Client: My target is a bacterial microcompartment domain-containing protein from Bacillota: MTYGAFGLVEVLGEANAVLVLDRMLKTAEVFYETQDTKCGGHALIFVSGSVSAVTAAVESVKLAPPCKVFQTAVISNPSQEMVQIVEGFKARNKSKRAYEKGQQPYGKLSFFDFMLLW

The starting minibinder is: NIFKRLLRVVLEGKGKKSLEEIREELKKIMKENLSPKELENIDEQIEYALAWLFAIADNKEEAEEVLSQ

Structure prediction before any mutation:
């Protein structure tokens, strides 16, 4: 799969990830690829699009951050390895979601998912 | 400086070694330098590290600046 650019943004917590993602989606024509939260609560958001769209979205977040932003990157014409890394995050998230859903006794969201989303 | 070591592994391996080979090399270095608590989540930490290291490696000017520190 060929991508024009990736945008990466790291924030604390999934609620802040929603704020940043919302800003990026409203700023330019970028597409959400995936995100993941490591232990310690940092969330890393991956978006894709044209170089210009991704640059505009990431710059909007840097210039007027809706929350604390730890780090950003814009990767133009990403390497095959970078694409594999992003696709790996996407695949692991689909597996994690299926596993958690099968083990969650609560309706459509666990209380952890609900608390982190909003 | 462990971050510079990790970045060198990526820069030297990119385009020459498989992502899996690079991942295993990074893992060896990180295991030498992480506390027992940090090692509990090594696989997650490796993937985060890979994302940021390749973000830098795909930008040669940024990679050279980091290594020059």
């Amino acid at each position: 799969m060929t991508y024009g650019a990736f945008g990466l943004v790291e924030v604390l917590g999934e609620a802040n990830a929603v704020l940043v993602l919302d800003r990026m989606l409203k700023t330019a024509e970028v597409f959400y690829e995936t995100q993941d939260t490591k232990c310690g609560g940092h969330a890393l958001i991956f978006v894709s699009g044209s170089v210009s769209a991704v640059t505009a979205a990431v710059e909007s977040v840097k210039l007027a951050p809706p929350c604390k932003v730890f780090q950003t990157a814009v990767i133009s014409n990403p390497s095959q390895e970078m694409v594999q890394i992003v696709e790996g995050f996407k695949a692991r998230n689909k597996s994690k979601r299926a596993y958690e859903k099968g083990q969650q006794p609560y309706g459509k969201l666990s209380f952890f998912d609900f608390m982190l989303l909003w | 400086n462990i971050f510079k070591r990790l970045l060198r592994v990526v820069l030297e391996g990119k385009g020459k070694k498989s992502l899996e080979e690079i991942r295993e090399e990074l893992k060896k270095i990180m295991k030498e330098n992480l506390s027992p608590k940090e090692l509990e989540n090594i696989d997650e930490q490796i993937e985060y590290a890979l994302a940021w290291l390749f973000a830098i490696a795909d930008n040669k000017e940024e990679a050279e600046e980091v290594l020059s520190q």

Consultant: Every structure and binding outcome here is a computed prediction rather than a measurement.

Client: What do glutamine in place of Asn41, glutamate in place of Ala55 and glutamine in place of Asp58 do to the binder's affinity?

Consultant: They lower predicted affinity sharply, leaving no reliable binding arrangement. In the starting binder, Asn41 touches the target's Cys39, Ala55 sits against its Ile75, and Asp58 hydrogen-bonds to its Ser79. A charge beside nonpolar Ile75 is a plausible problem, though the substitutions can't be judged separately.

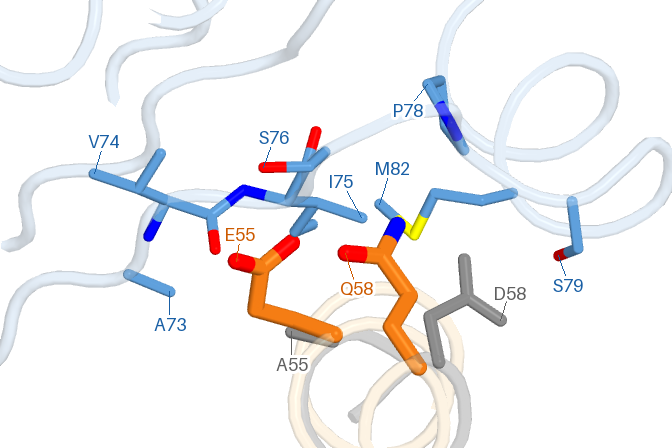
Glutamine 58 and glutamate 55 overlaid on the starting pose near target Ile75 and Ser79, with old side chains gray, new ones orange and target residues blue. Only one of the repeated predictions is pictured each time, with dashes for its possible hydrogen bonds; only those that persist from model to model count as bonds in the text.

Client: How do asparagine in place of Gly15, tyrosine in place of Glu47 and glutamate in place of Ala51 change affinity?

Consultant: The prediction is a steep fall, with no dependable pose. The binder's Gly15 backbone hydrogen-bonds to the target's Glu81. Tyrosine cannot keep Glu47's salt bridge to the target's Arg92, and glutamate probably fits poorly where Ala51 meets the target's Phe46 and Phe89.

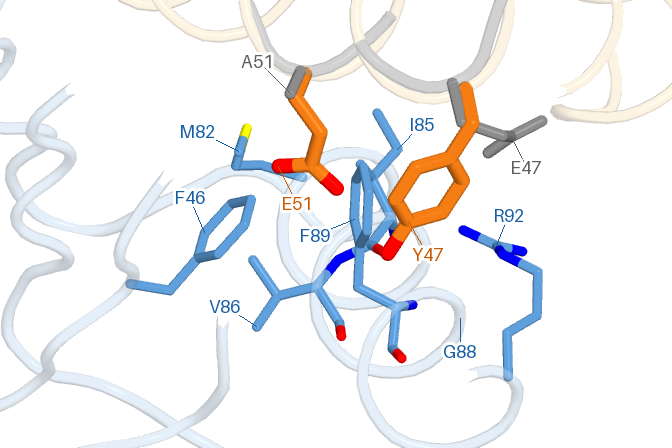
Glutamate 51 and tyrosine 47 overlaid on the starting pose near target Phe46, Phe89 and Arg92.

Client: I only have budget for variants that improve binding. Does tyrosine in place of Glu44 with aspartate in place of Ala51 qualify?

Consultant: It doesn't; predicted binding is far weaker and the placement uncertain. The binder's Glu44 hydrogen-bonds to the backbone of the target's Cys39, which tyrosine may not manage. Position 51 again puts a charge against aromatic rings, which offer little compensation for the water it must shed.

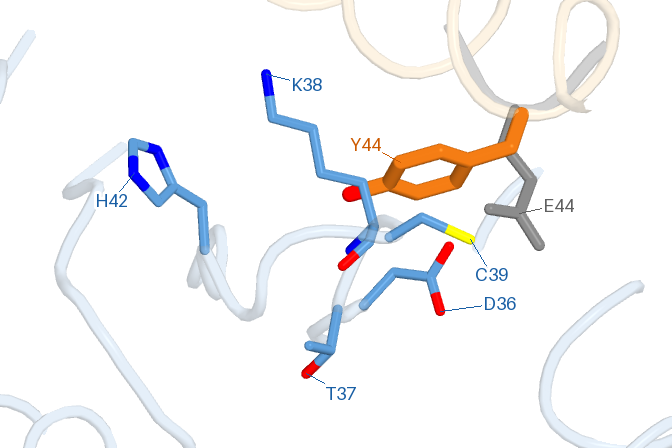
Tyrosine 44 overlaid on the starting pose near target Asp36, Lys38 and Cys39.

Client: What do leucine in place of Ile2, leucine in place of Gln45 and valine in place of Tyr48 do to affinity?

Consultant: They raise predicted affinity, making this the parent, the design we build on. Position 2 has no steady contact either way, but Leu45 reaches the target's Cys39, which glutamine did not. Valine gives up Tyr48's hydrogen bonds to the target's Asp36 and His42 backbones and only grazes the surface. Meanwhile the binder's Trp52 gains the target's Ala73, so less bulk may let the helix seat better.

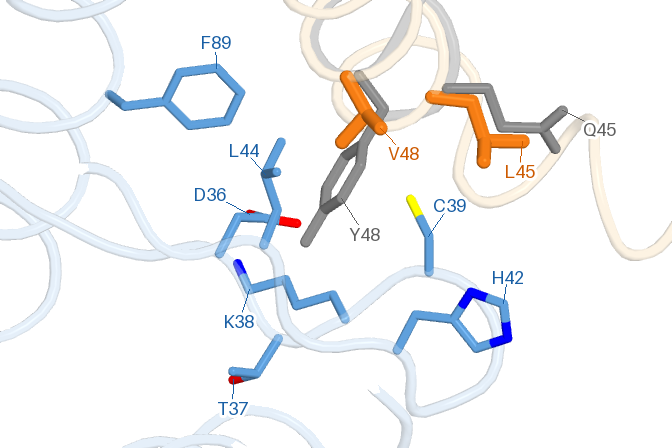
Valine 48 and leucine 45 near target Asp36, Cys39, His42 and Leu44.

Client: How do phenylalanine in place of Leu50, asparagine in place of Phe54 and glutamate in place of Ala55 change affinity?

Consultant: They probably lower it greatly; the modelled complex is unreliable. The parent's Leu50 and Phe54 cover the target's Ile85, and Ala55 meets its Ile75. Polar side chains at 54 and 55 would suit that greasy patch poorly, and a ring at 50 might crowd it.

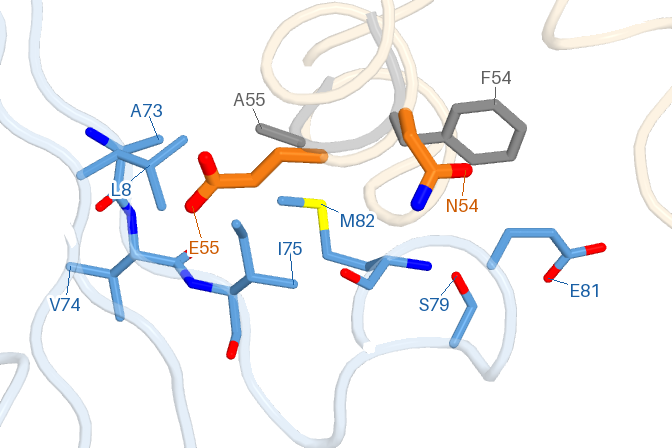
Glutamate 55 and asparagine 54 overlaid on the parent's pose near target Ile75 and Glu81.

Client: Does arginine in place of Lys14, arginine in place of Glu47, aspartate in place of Val48 and leucine in place of Phe54 earn a share of my budget?

Consultant: No, predicted binding drops heavily, with no trustworthy pose. The parent's Lys14 only brushes the target, while its Phe54 lies against the target's Glu81 and Ile85. I suspect repulsion: arginine 47 would face the target's Arg92, and aspartate 48 its Asp36.

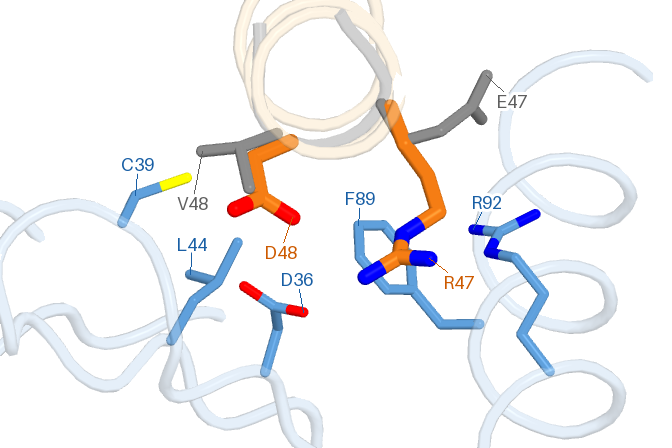
Arginine 47 and aspartate 48 overlaid on the parent's pose near target Asp36, Phe89 and Arg92.

Client: What do alanine in place of Leu19, aspartate in place of Glu44 and alanine in place of Leu50 do to affinity?

Consultant: Predicted affinity plunges, and the binder finds no convincing position. Both leucines touch the target's Ile85, with Leu19 also reaching its Gln84, so two alanines probably leave that helix underpacked. Shortening Glu44 might also disturb its hydrogen bond, in this parent to the target's Lys38 backbone.

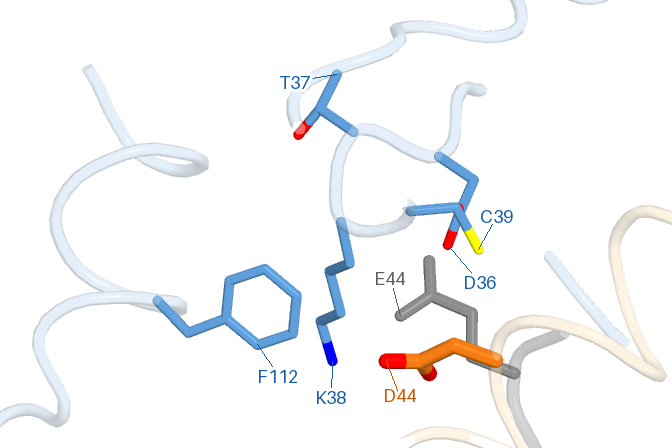
Aspartate 44 overlaid on the parent's pose near target Asp36, Lys38 and Cys39.

Client: How do valine in place of Leu45 and leucine in place of Glu62 change affinity?

Consultant: They probably raise it, and the modelled gain makes this the new parent. Val45 keeps the target's Cys39 and adds its Phe111. Position 62 has no steady contact before or after, but the binder's nearby Val66 now meets the target's Trp118. Better engagement of the target's aromatic tail may explain the gain.

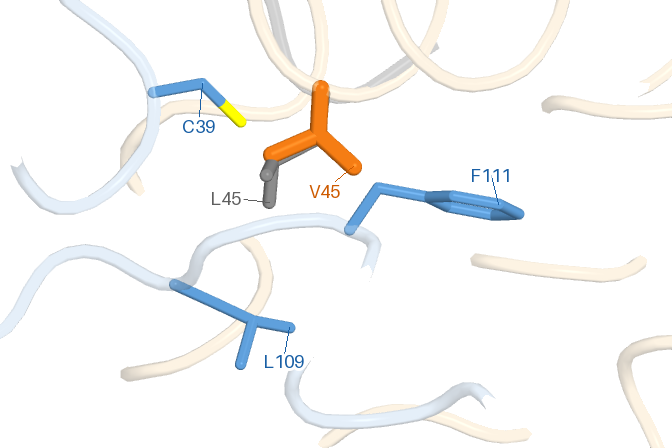
Valine 45 near target Cys39, Leu109 and Phe111, with the earlier binder overlaid on the new pose.

Client: Is tyrosine in place of Glu38 with glutamine in place of Glu44 worth funding?

Consultant: No, predicted binding is much weaker. Tyr38 keeps the target's Leu109 and adds its Phe114, and Gln44 still touches its Lys38, but the binder's Val45 loses the target's Cys39. Removing a negative charge beside that lysine may hurt, though the contacts hardly explain so large a drop.

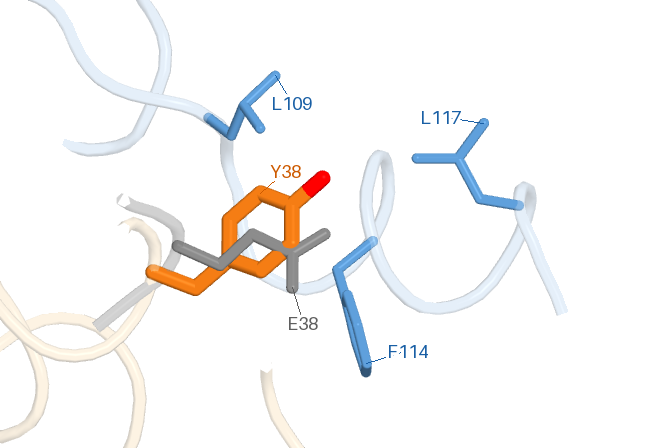
Tyrosine 38 near target Leu109, Phe114 and Leu117.

Client: What do glutamate in place of Phe3 and valine in place of Ile56 do to affinity?

Consultant: They cut predicted affinity severely and leave the pose in doubt. The parent's Phe3 rests against the target's Phe111 and Met115, and Ile56 against its Trp118. Putting a charge at one site and trimming the other probably spoils the nonpolar surface that holds the tail.

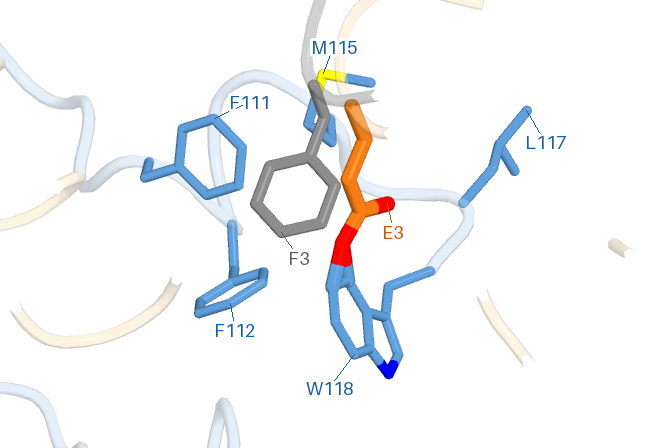
Glutamate 3 near target Phe111, Met115 and Trp118.

Client: How do tyrosine in place of Val45 and tyrosine in place of Ala49 change affinity?

Consultant: Expect a large decrease, with no credible modelled pose. Both parent residues touch the target's Phe111, and Val45 also meets its Cys39. Two bulky rings likely fill the space that Phe111 needs.

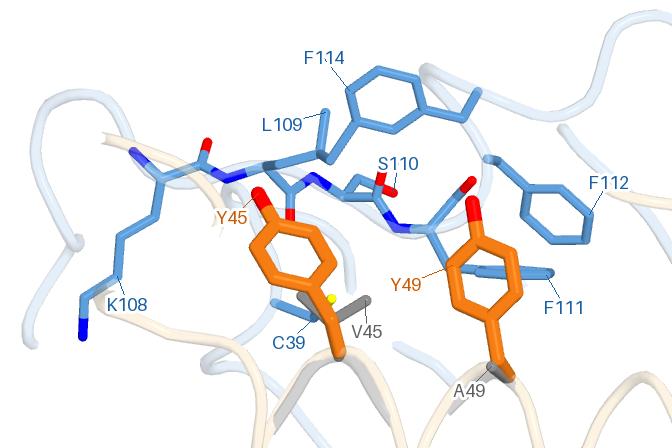
Tyrosines 45 and 49 overlaid on the parent's pose near target Cys39 and Phe111.

Client: Would leucine in place of Val45, aspartate in place of Glu47 and glutamate in place of Asp58 qualify for my budget?

Consultant: They wouldn't; predicted binding is about flat, so the parent stays. Asp47 keeps the salt bridge to the target's Arg92, and Glu58 the hydrogen bonds to its Ser79, suggesting either acid length can serve. Leu45 trades the target's Cys39 and Phe111 for Ser110, and the binder's Leu50 leaves the target's Ile85.

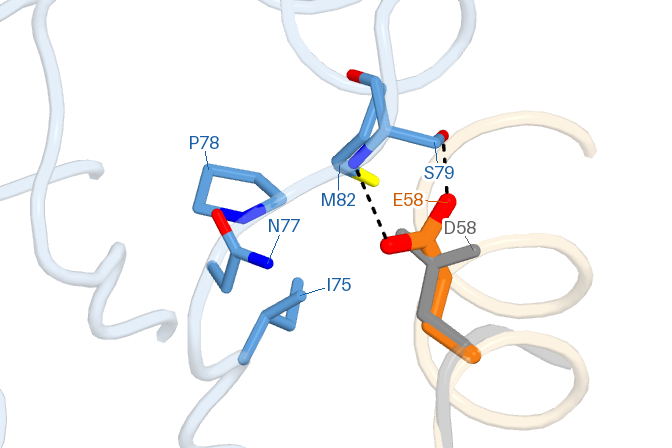
Glutamate 58 near target Ile75 and Ser79.

Client: What do phenylalanine in place of Leu34 and serine in place of Val66 do to affinity?

Consultant: They lower predicted affinity. Phe34 keeps the target's Phe114 and adds its Leu109, which the binder's Glu38 loses. Ser66 replaces nonpolar contact with the target's Trp118 by a hydrogen bond, perhaps a poor exchange. The binder's Glu44 also comes near the target's like-charged Asp36.

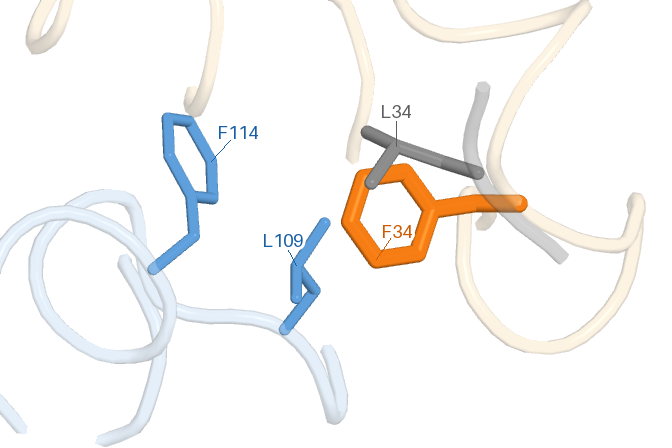
Phenylalanine 34 near target Leu109 and Phe114.

Client: How do proline in place of Glu38, aspartate in place of Glu47 and glutamate in place of Asp58 change affinity?

Consultant: The modelled affinity goes down. Both acids keep their partners, but Pro38 loses the target's Leu109, and the binder's Val66 loses its hold on the target's Trp118. The same acid swaps were tolerated alongside Leu45, so I suspect proline, whose rigid backbone may reshape the helix's start.

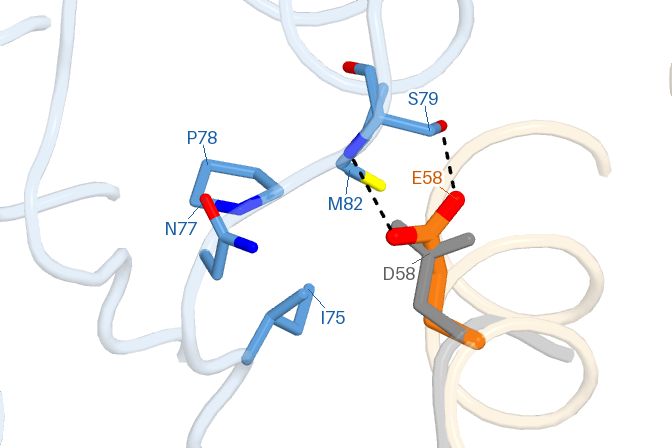
Glutamate 58 beside target Ile75, Pro78 and Ser79.

Client: Should my budget cover valine in place of Phe3, glutamine in place of Glu47 and tyrosine in place of Val66?

Consultant: No, predicted binding falls a long way. Val3 loses the target's Phe111 and Met115. Gln47 still touches its Phe89 and Arg92 but cannot form the salt bridge, and Tyr66 leaves its Trp118 to hydrogen-bond with its Gln71. The binder's Val45, Val48 and Trp52 also shed contacts, suggesting a general loosening.

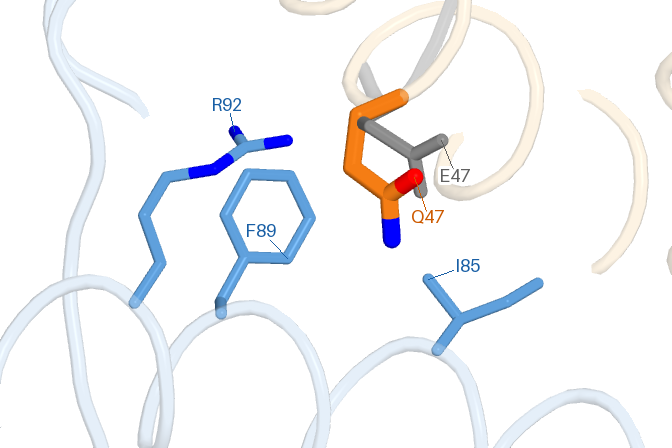
Glutamine 47 near target Ile85, Phe89 and Arg92.

Client: What do leucine in place of Glu38, tyrosine in place of Phe54 and arginine in place of Leu62 do to affinity?

Consultant: They lower predicted affinity substantially, and the binder shifts. Leu38 trades the target's Leu109 for Pro105 and Phe114, Tyr54 keeps its Glu81 and Ile85, and Arg62 bonds to its Thr72 backbone. The cost may lie elsewhere: the binder's Gly15 loses its bond to the target's Glu81, and Asp58 loses the target's Ile75 and Ser79 backbone.

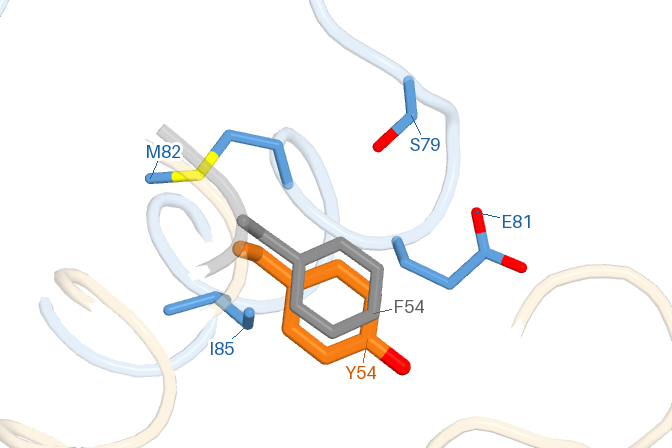
Tyrosine 54 near target Glu81, Met82 and Ile85.

Client: How do glycine in place of Asn41 and aspartate in place of Glu44 change affinity?

Consultant: They leave predicted affinity about unchanged, so the parent stays. Glycine gives up Asn41's hydrogen bond to the target's Leu109 backbone and only skims its Lys108. Asp44 stays against the target's Lys38, while the binder's Val66 loses the target's Trp118. Either these losses matter little or aspartate offsets them.

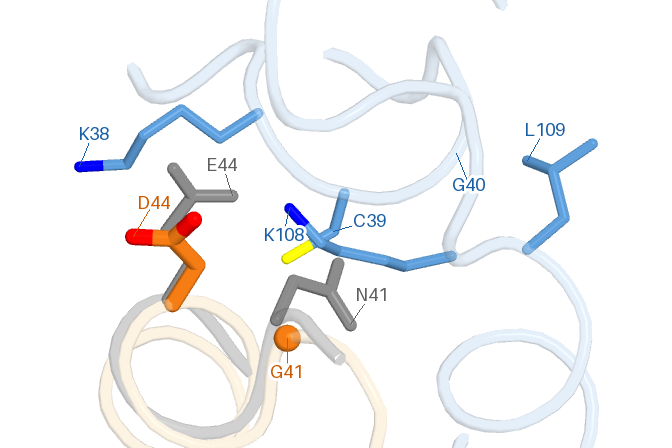
Aspartate 44 and glycine 41 near target Lys38, Lys108 and Leu109.

Client: Does aspartate in place of Glu44, leucine in place of Val45, aspartate in place of Glu47 and glutamate in place of Asp58 qualify for funding?

Consultant: It qualifies; predicted binding goes up. The three acids keep their target partners, and Leu45 adds the target's Phe112 to Cys39 and Phe111. The binder's Val48 also gains Phe112, its Trp52 gains the target's Met115, and its Glu38 bonds to the target's Phe111 backbone, although Leu50 leaves the target's Ile85. Without Asp44 this combination was flat, so the shorter acid helps in this setting, perhaps by making room for the tail.

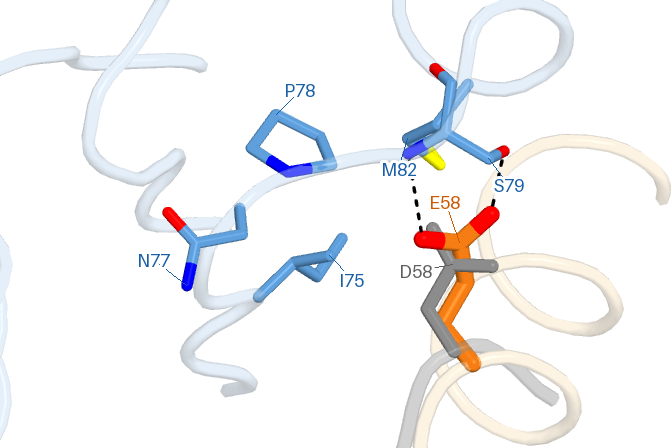
Glutamate 58 near target Ile75, Ser79 and Met82.

Client: Which design is best overall?

Consultant: That latest one, predicted to bind far better than the start, with a confidently modelled interface. It carries Leu2, Asp44, Leu45, Asp47, Val48, Glu58 and Leu62.

Its sequence is: NLFKRLLRVVLEGKGKKSLEEIREELKKIMKENLSPKELENIDDLIDVALAWLFAIAENKELAEEVLSQ

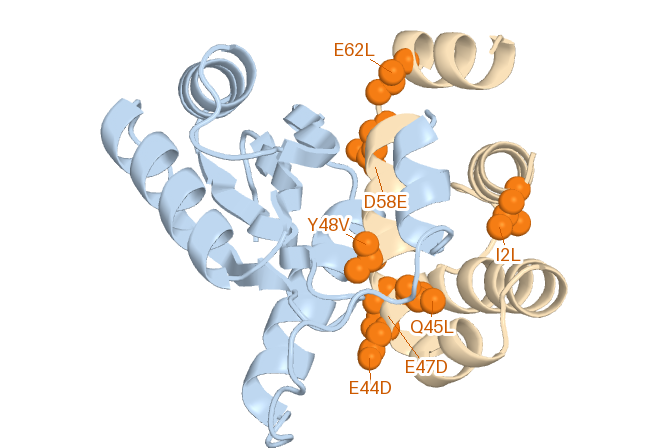
The final complex, with the target pale blue, the binder pale orange and side chains that differ from the start as orange spheres.

Client: What does this target want from a binder?

Consultant: The predictions favor a nonpolar face on the binder's third helix, edged with acids. Small alanines at 51 and 55 meet the target's Phe46 and Ile75. The binder's Trp52, never varied, spans the target's strands and hydrogen-bonds to its Glu10, while the binder's Leu19 and Phe54 cover the target's Ile85. Acids at 44, 47 and 58 suit the target's Lys38, Arg92 and Ser79, respectively.

The target's tail, from Phe111 to Trp118, favors a nonpolar cradle: the binder's Phe3, moderate aliphatic side chains at 45, 48, 56 and 66, and a small Ala49.

Since substitutions came in groups, individual blame remains an inference. Still, the predictions argue against charges at 3, 48, 51 or 55, losing the negative charge at 44 or 47, tyrosines at 45 and 49, and shrinking the leucines at 19 and 50 together.